# Changes to a minibinder against tRNA (guanine-N(7)-)-methyltransferase

The target is tRNA (guanine-N(7)-)-methyltransferase from Verrucomicrobiota.

Target sequence: MYPDFKAVIGERRRALTDFLAQALGPAPSFVWEVGCGHGHFLTAYAEAHTREPCIGVDLASDRIARAMRKRNRSGLAHLHFVQGDARLFLDAVPPGVSISSVFILFPDPWPKLRHHKHRIIQPAFLTQLRPKVREGARIYLRTDFEPYFEDARLTFLEHPQWRLVDEAWPFEYETVFQQRAATHCSLIAAPR

Starting binder: QEFTPDELFFIYLDMAEADPRQISYFSNIVELLEQNDTEGAVDLLKDMAEDMGDPDFFDRYRRR

Backbone model:
Amino acid sequence: MYPDFKAVIGERRRALTDFLAQALGPAPSFVWEVGCGHGHFLTAYAEAHTREPCIGVDLASDRIARAMRKRNRSGLAHLHFVQGDARLFLDAVPPGVSISSVFILFPDPWPKLRHHKHRIIQPAFLTQLRPKVREGARIYLRTDFEPYFEDARLTFLEHPQWRLVDEAWPFEYETVFQQRAATHCSLIAAPR
Amino acid sequence: QEFTPDELFFIYLDMAEADPRQISYFSNIVELLEQNDTEGAVDLLKDMAEDMGDPDFFDRYRRR
Repeated sequence: MYPDFKAVIGERRRALTDFLAQALGPAPSFVWEVGCGHGHFLTAYAEAHTREPCIGVDLASDRIARAMRKRNRSGLAHLHFVQGDARLFLDAVPPGVSISSVFILFPDPWPKLRHHKHRIIQPAFLTQLRPKVREGARIYLRTDFEPYFEDARLTFLEHPQWRLVDEAWPFEYETVFQQRAATHCSLIAAPR
Repeated sequence: QEFTPDELFFIYLDMAEADPRQISYFSNIVELLEQNDTEGAVDLLKDMAEDMGDPDFFDRYRRR
């Protein structure tokens, strides 16, 4: 017998809803990292930014397990990591709660042309995200794969609900370790 | 051969169990199945099989 696809997806959505209720409590907003990996960036960010919850999502359960160990060592009560799909996560965001910042750092590049529709920066994702962000929100995209960066930049330029802004990057991490500042591309987008 | 969305989702889950790297396709398969785009889902599963180095993996579910 095959699993009921809709029932499985519904269960995963409910789990994210329950997680968000617990992680947010009464908080009206949060910082979101899409594809948080092992949690290095968001842990460092959360240590320096204590005023609202910081939540990272990643599809890979093993990455989240490592991120949770890092979170537990940090003792940061406002830092949270969850295994899940970004689209389902957005569906689970409670009414009246908004996203203040979105970090999309070194996303899967999907280099084959037939796979470009699978990249996280797509018109549909940006449309789904728009009603969930607060006024003054920012999307921060960084990648070291220039073809993806240029495609993402055009996607933002053509999207009716987002605009590119020329602002300072909000928080540098791993400049000492990886020299990524010398080899990466960055953009910042704001809601229209 | 036509597969149902439930059958295609099962095949996806089976492939991801065999090769955990395939979890990266989760959002993509869900979107296709929610749109009832079973042809797109089959194409995606074939791409996954190629990435796993087992291009015949999906064919083991064919009814012909």

All structures and outcomes below are computed predictions, plausible but not confirmed by measurement.

## 1. I23A

The starting binder has no reliably modelled position on the target, so the partners of its I23, in helix 2, are unknown. What does trimming this residue to alanine do?

The change is predicted to diminish binding, and the start remains the running best. The mutant cannot be placed reliably either, so no contact explains the result.

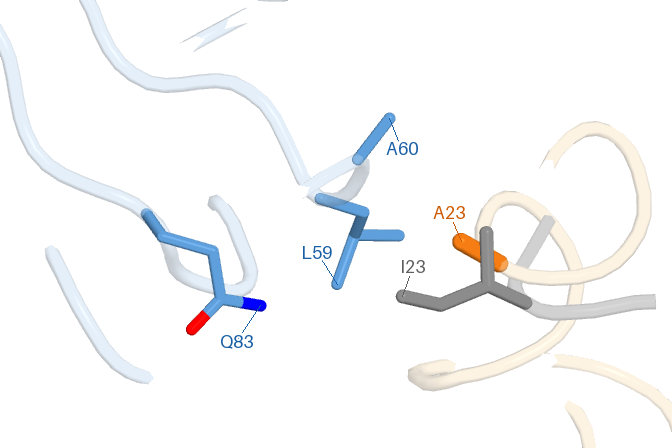
Binder change I23A near target L59, A60 and Q83, with the old side chain gray, the new one orange and target residues blue. In every panel, a dashed line is a polar contact in that particular model; a bond that most other predictions lack is treated as absent in the text.

## 2. D47E

Binder D47, in helix 3, also has no known partners. Does a longer side chain with the same charge matter?

D47E is predicted to be tolerated, with no clear gain, and is not kept. In the mutant, E47 lies against target R114 and forms a salt bridge with target K117. An acid suits these basic neighbors, although the pairing brings no evident advantage here.

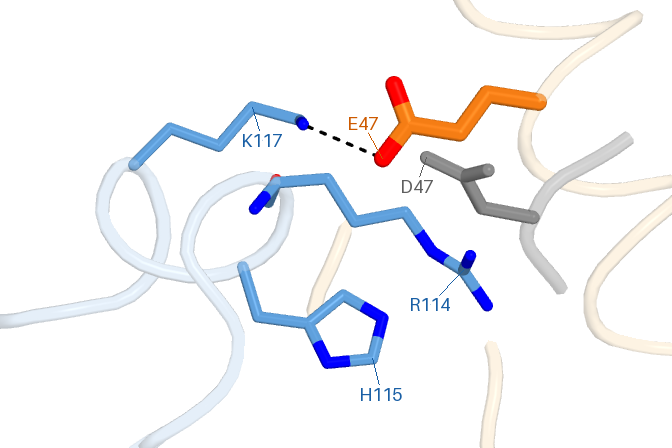
Binder change D47E beside target R114, H115 and K117.

## 3. F26H

What happens when binder F26, a helix 2 residue whose contacts are undefined, becomes histidine?

This is expected to reduce affinity, so F26 stays. The mutant has no dependable binding geometry. A smaller, more polar ring may bury less well, but no contacts are available to support that idea.

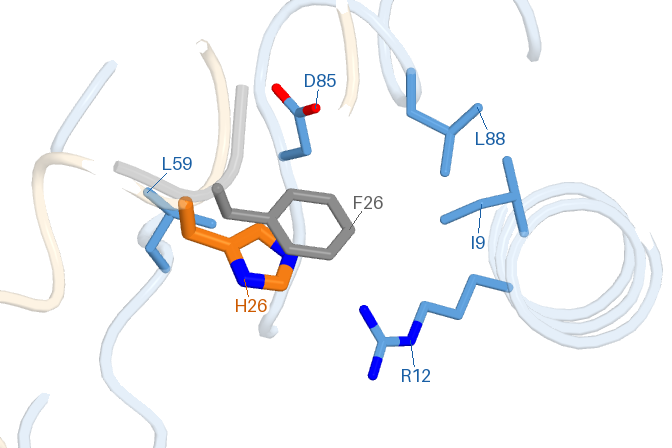
Binder change F26H among target I9, R12, L59, D85 and L88.

## 4. F9P

Binder F9 lies in helix 1, with no established partners. How does proline fare there?

F9P is computed to be unfavorable and is dropped. The binder's placement remains uncertain. Proline removes both an aromatic ring and a backbone hydrogen bond donor, so either packing or the helix could suffer.

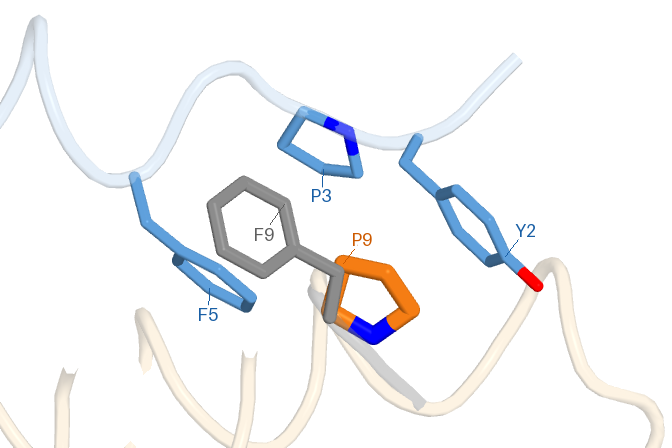
Binder change F9P near target Y2, P3 and F5, with the old binder superimposed on the new pose.

## 5. S24G

Binder S24, in helix 2, has no assignable contacts. What follows from removing its side chain?

The change is predicted to boost binding, and this mutant becomes the running best. The binder now takes a defined position, with G24 just grazing target L59, W110 and H118. Since glycine adds little contact itself, it may work by leaving room for helix 2 to approach.

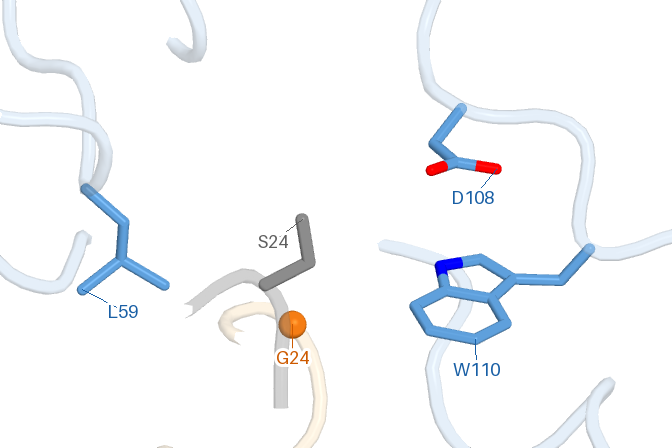
Binder change S24G near target L59, D108 and W110.

## 6. P5M+Y25F+E50I+D51E

In the running best, P5 brushes target F5, while Y25 rests on target W110 and H118 and hydrogen bonds to H115. In helix 3, E50 skims target R114, and D51 forms salt bridges with target K112 and R114 and a hydrogen bond to H115. What if all four change?

The combination is predicted to be damaging and is discarded. The binder again lacks a trustworthy position. Losing the Y25 hydroxyl or disturbing the acids that face the target's basic patch could be responsible, but no single change is isolated.

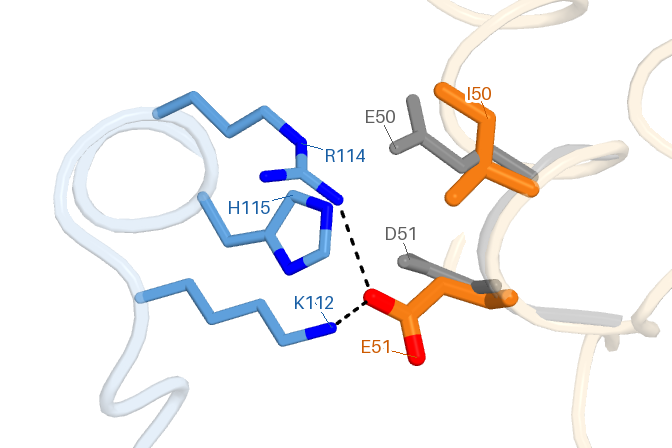
Binder changes D51E and E50I beside target K112, R114 and H115.

## 7. E7D

Binder E7, in helix 1, lies against target Y2. What does shortening it by one methylene do?

E7D is expected to reduce affinity sharply, and E7 is retained. No reliable complex emerges. Aspartate may fall short of the target's ring, and it generally supports a helix less well than glutamate.

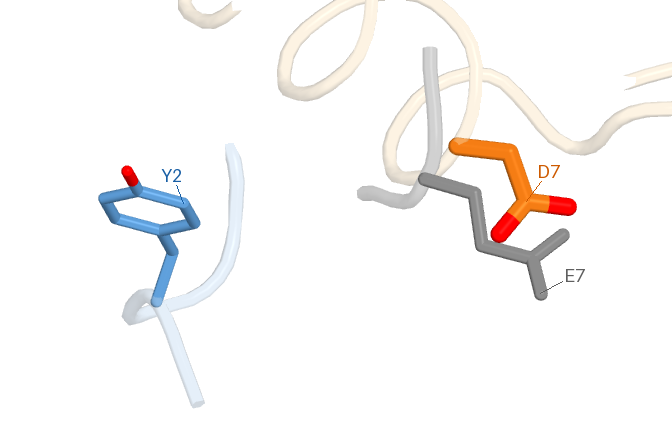
Binder change E7D next to target Y2.

## 8. F10G

The ring of binder F10, in helix 1, presses against target Y2 and P3. How does the design fare with glycine instead?

F10G is predicted to be advantageous and joins S24G in the running best. G10 makes only glancing contact with target P3, but binder F9 and L13 now settle against that proline. Meanwhile, F9 leaves target I9 and binder I23 leaves target A60. Removing the ring may let helix 1 seat more comfortably.

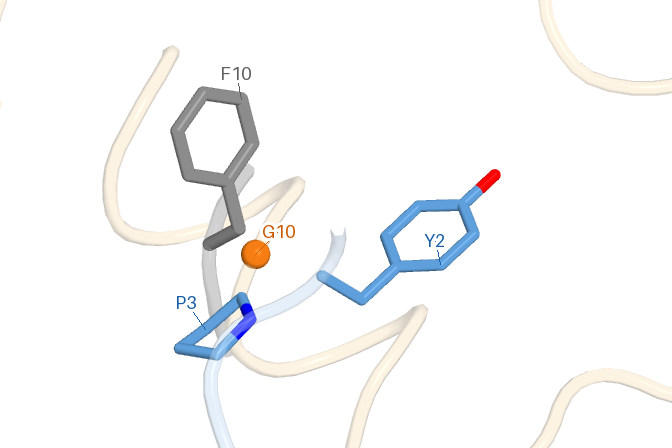
Binder change F10G beside target Y2 and P3.

## 9. I23L

Binder I23 now rests on target L59. Does its isomer leucine behave differently?

The swap is computed to be unfavorable, so isoleucine stays. L23 meets target A60 in place of L59, and binder D51 gains a salt bridge with target K112. Together with the alanine result, this suggests that isoleucine's size and branching both matter for covering target L59.

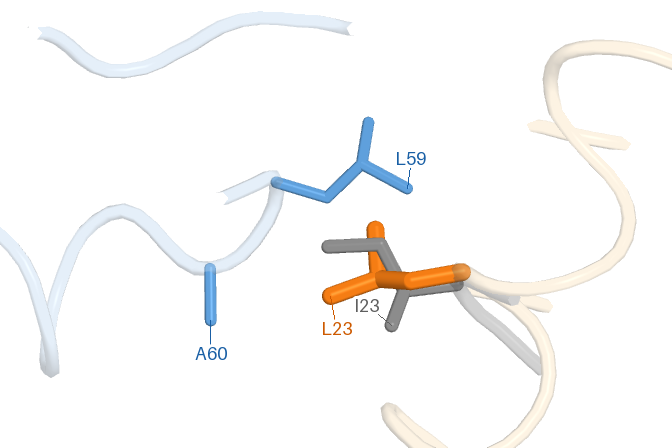
Binder change I23L near target L59 and A60.

## 10. D6N+A18K+I23Q+D47E

Binder D6, in helix 1, touches target P3, hydrogen bonds to the backbone of target F5 and sits near the like charge of target D4. Binder A18 has no lasting partner, I23 meets target L59, and D47 pairs with target K117. What comes of changing them together?

This mutant is predicted to be severely damaging and is set aside. It cannot be positioned with confidence. A polar glutamine facing target L59 is a plausible cause, given the other results at position 23, but the four effects cannot be separated.

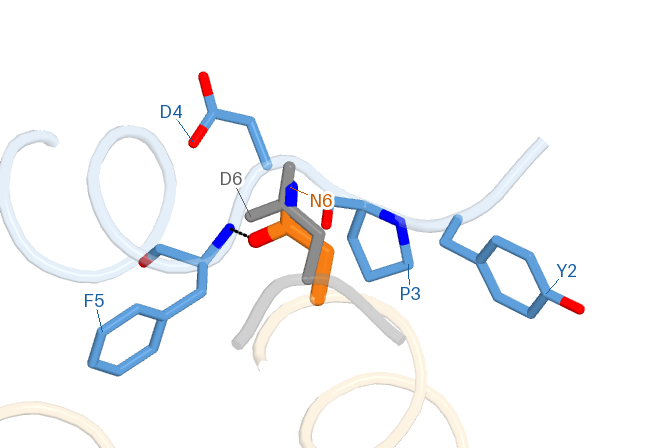
Binder change D6N near target Y2, P3, D4 and F5.

## 11. D51N

Binder D51 forms a salt bridge with target R114 and a hydrogen bond to target H115. What does a neutral residue of similar shape do?

D51N is predicted to diminish binding greatly, so the aspartate remains. N51 only brushes target K112 and H115, and binder D47 loses its salt bridge with target K117. The charge at position 51 probably holds helix 3 against this basic patch.

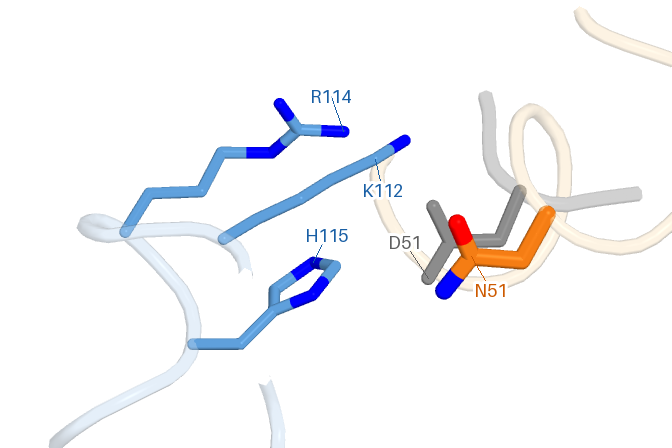
Binder change D51N beside target K112, R114 and H115.

## 12. D6N+M15A+T38L+D47E

Binder D6 still contacts target P3 and the F5 backbone, close to target D4, and binder D47 pairs with target K117. Binder M15 and T38, in helices 1 and 3, make no persistent target contact. How does this set fare?

It is expected to enhance affinity, and all four changes enter the running best. N6 keeps the backbone hydrogen bond and lies against target P3 and D4. E47 keeps the salt bridge and adds contact with target R114. Binder F9 loses target P3, and binder Y25 loses its contacts with target W110 and H115.

Relief of repulsion near target D4 may help, but that change is not isolated. D6N and D47E also appear in mutant 10, so the accompanying changes evidently matter.

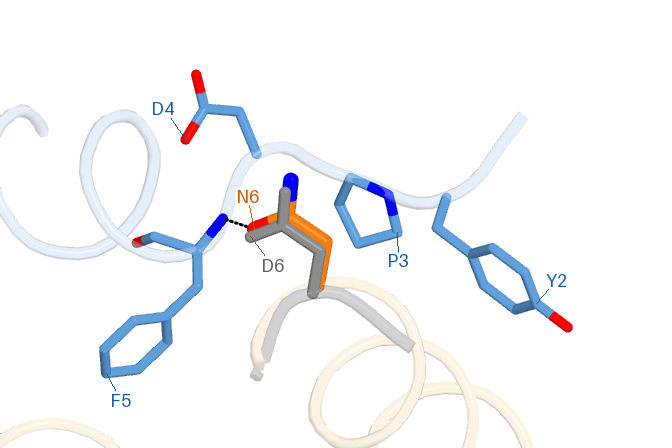
Binder change D6N with target Y2, P3, D4 and F5.

## 13. P5T

Binder P5, early in helix 1, has shown only a light touch on target F5. What does threonine do here?

P5T is computed to be favorable and is carried forward. T5 sits more fully against the target's F5 ring. Its methyl group, or a backbone freed from proline's constraint, may allow the closer fit.

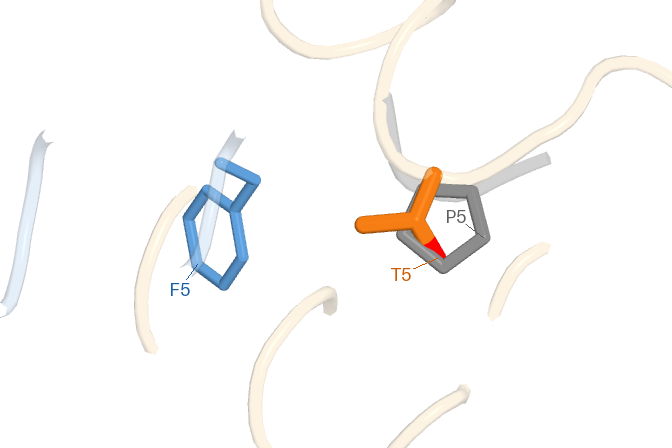
Binder change P5T next to target F5.

## 14. S27D

Binder S27, in helix 2, hydrogen bonds to target D85. What is the effect of aspartate?

The change is predicted to be highly damaging, and serine stays. D27 puts a negative charge beside target D85, so repulsion probably replaces the hydrogen bond. Other contacts shift too: the binder's G24 backbone gains a hydrogen bond to target H118, binder N28 moves its packing from target H118 to K117, and binder F9 loses target I9.

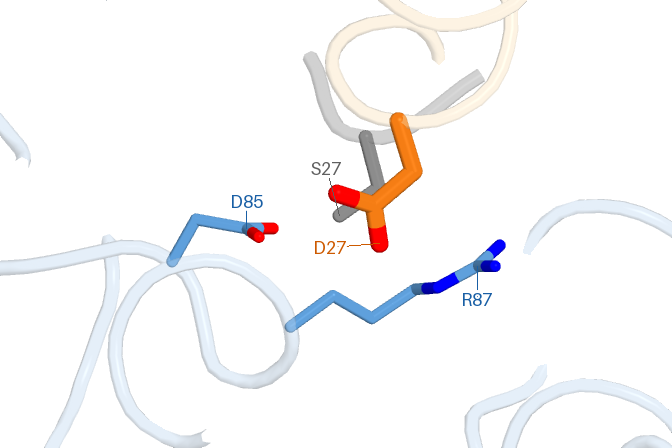
Binder change S27D near target D85 and R87.

## 15. E7K+I23T+E31A+E34K

Binder E7 touches target Y2, and I23 covers target L59 and A60. Further along helix 2, E31 forms a salt bridge with target R87, while E34 forms one with target R13 and leans on target F5. What happens when all four are replaced?

The set is expected to reduce affinity and is not adopted. K7 still meets target Y2, and K34 keeps target F5 while pairing with target D91. However, A31 has no stable partner, T23 scarcely reaches target L59, and binder F26 loses target L59 and L88. Poorer hydrophobic packing and the missing bridge to target R87 may both contribute.

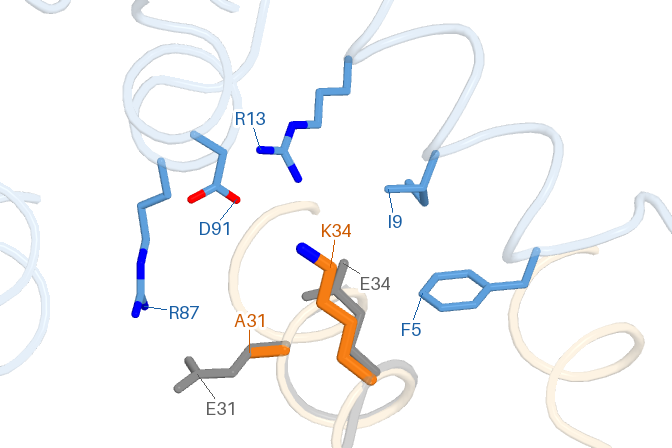
Binder changes E34K and E31A among target F5, I9, R13, R87 and D91.

## 16. E7D+E47K+E50Q+Y61E

Binder E7 rests on target Y2, which binder Y61 in helix 4 grazes. Binder E47 lies along target R114 and pairs with target K117, while binder E50 forms a salt bridge with R114. How do these changes play out?

Together they are computed to be strongly unfavorable, leaving the running best unchanged. The mutant has no dependable placement. E7D is already costly alone in mutant 7, and removing two acids from beside the basic patch, one for a lysine, may add to the penalty.

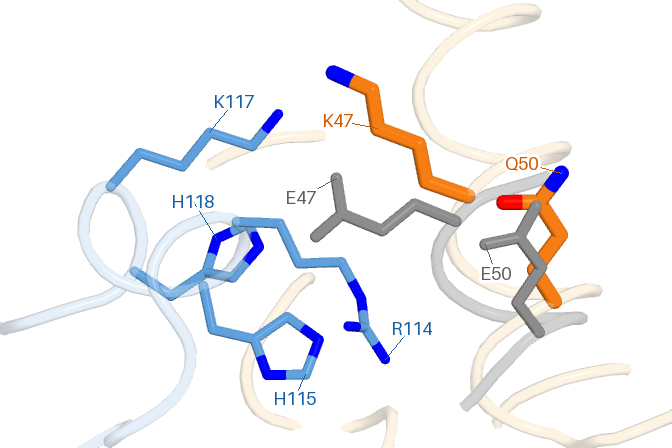
Binder changes E47K and E50Q near target R114, H115, K117 and H118.

## The overall best design

Mutant 13 is the overall best. It carries P5T+D6N+F10G+M15A+S24G+T38L+D47E, a set predicted to boost binding greatly over the start, and its interface is modelled with confidence.

Final binder: QEFTTNELFGIYLDAAEADPRQIGYFSNIVELLEQNDLEGAVDLLKEMAEDMGDPDFFDRYRRR

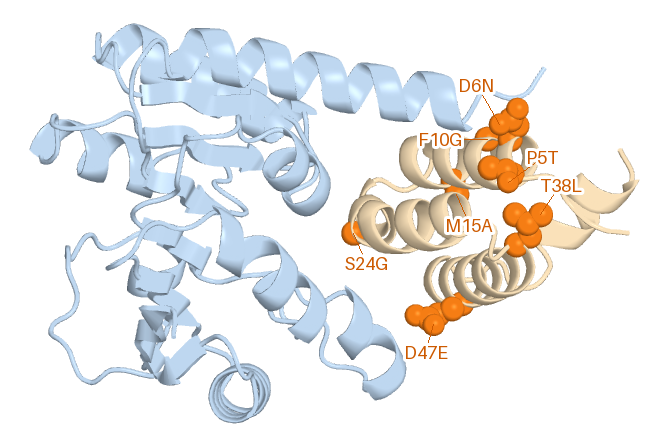
The final complex, with the target pale blue, the binder pale orange and side chains that differ from the start as orange spheres.

## What this target wants from a binder

The predictions favor a hydrophobic center, with binder I23 on target L59 and A60, and binder F26 among target R12, L59, D85 and L88. Binder F9 covers target F5, V8 and I9, and the untested binder residues V30 and L33 also meet F5. In helix 1, the preferred design sets threonine 5 against target F5, neutral asparagine 6 beside target D4, and glutamate 7 against target Y2. Glycine is favored over the original residues at binder positions 10 and 24, probably because it leaves room.

Around this center, the predictions favor complementary polar groups. Acids at binder positions 47, 50 and 51 face target R114, H115 and K117, with the clearest evidence for D51. Binder E31 and E34 pair with target R87 and R13, binder S27 offers a hydroxyl to target D85, and binder Y25, N28 and L44 gather around target H118.

The binder changes to avoid, by these predictions, are an acid at 27, loss of the charge at 51, a shorter acid at 7, proline at 9, histidine at 26, and alanine or leucine at 23. Polar residues at 23 also look unpromising, although they appear only alongside other changes.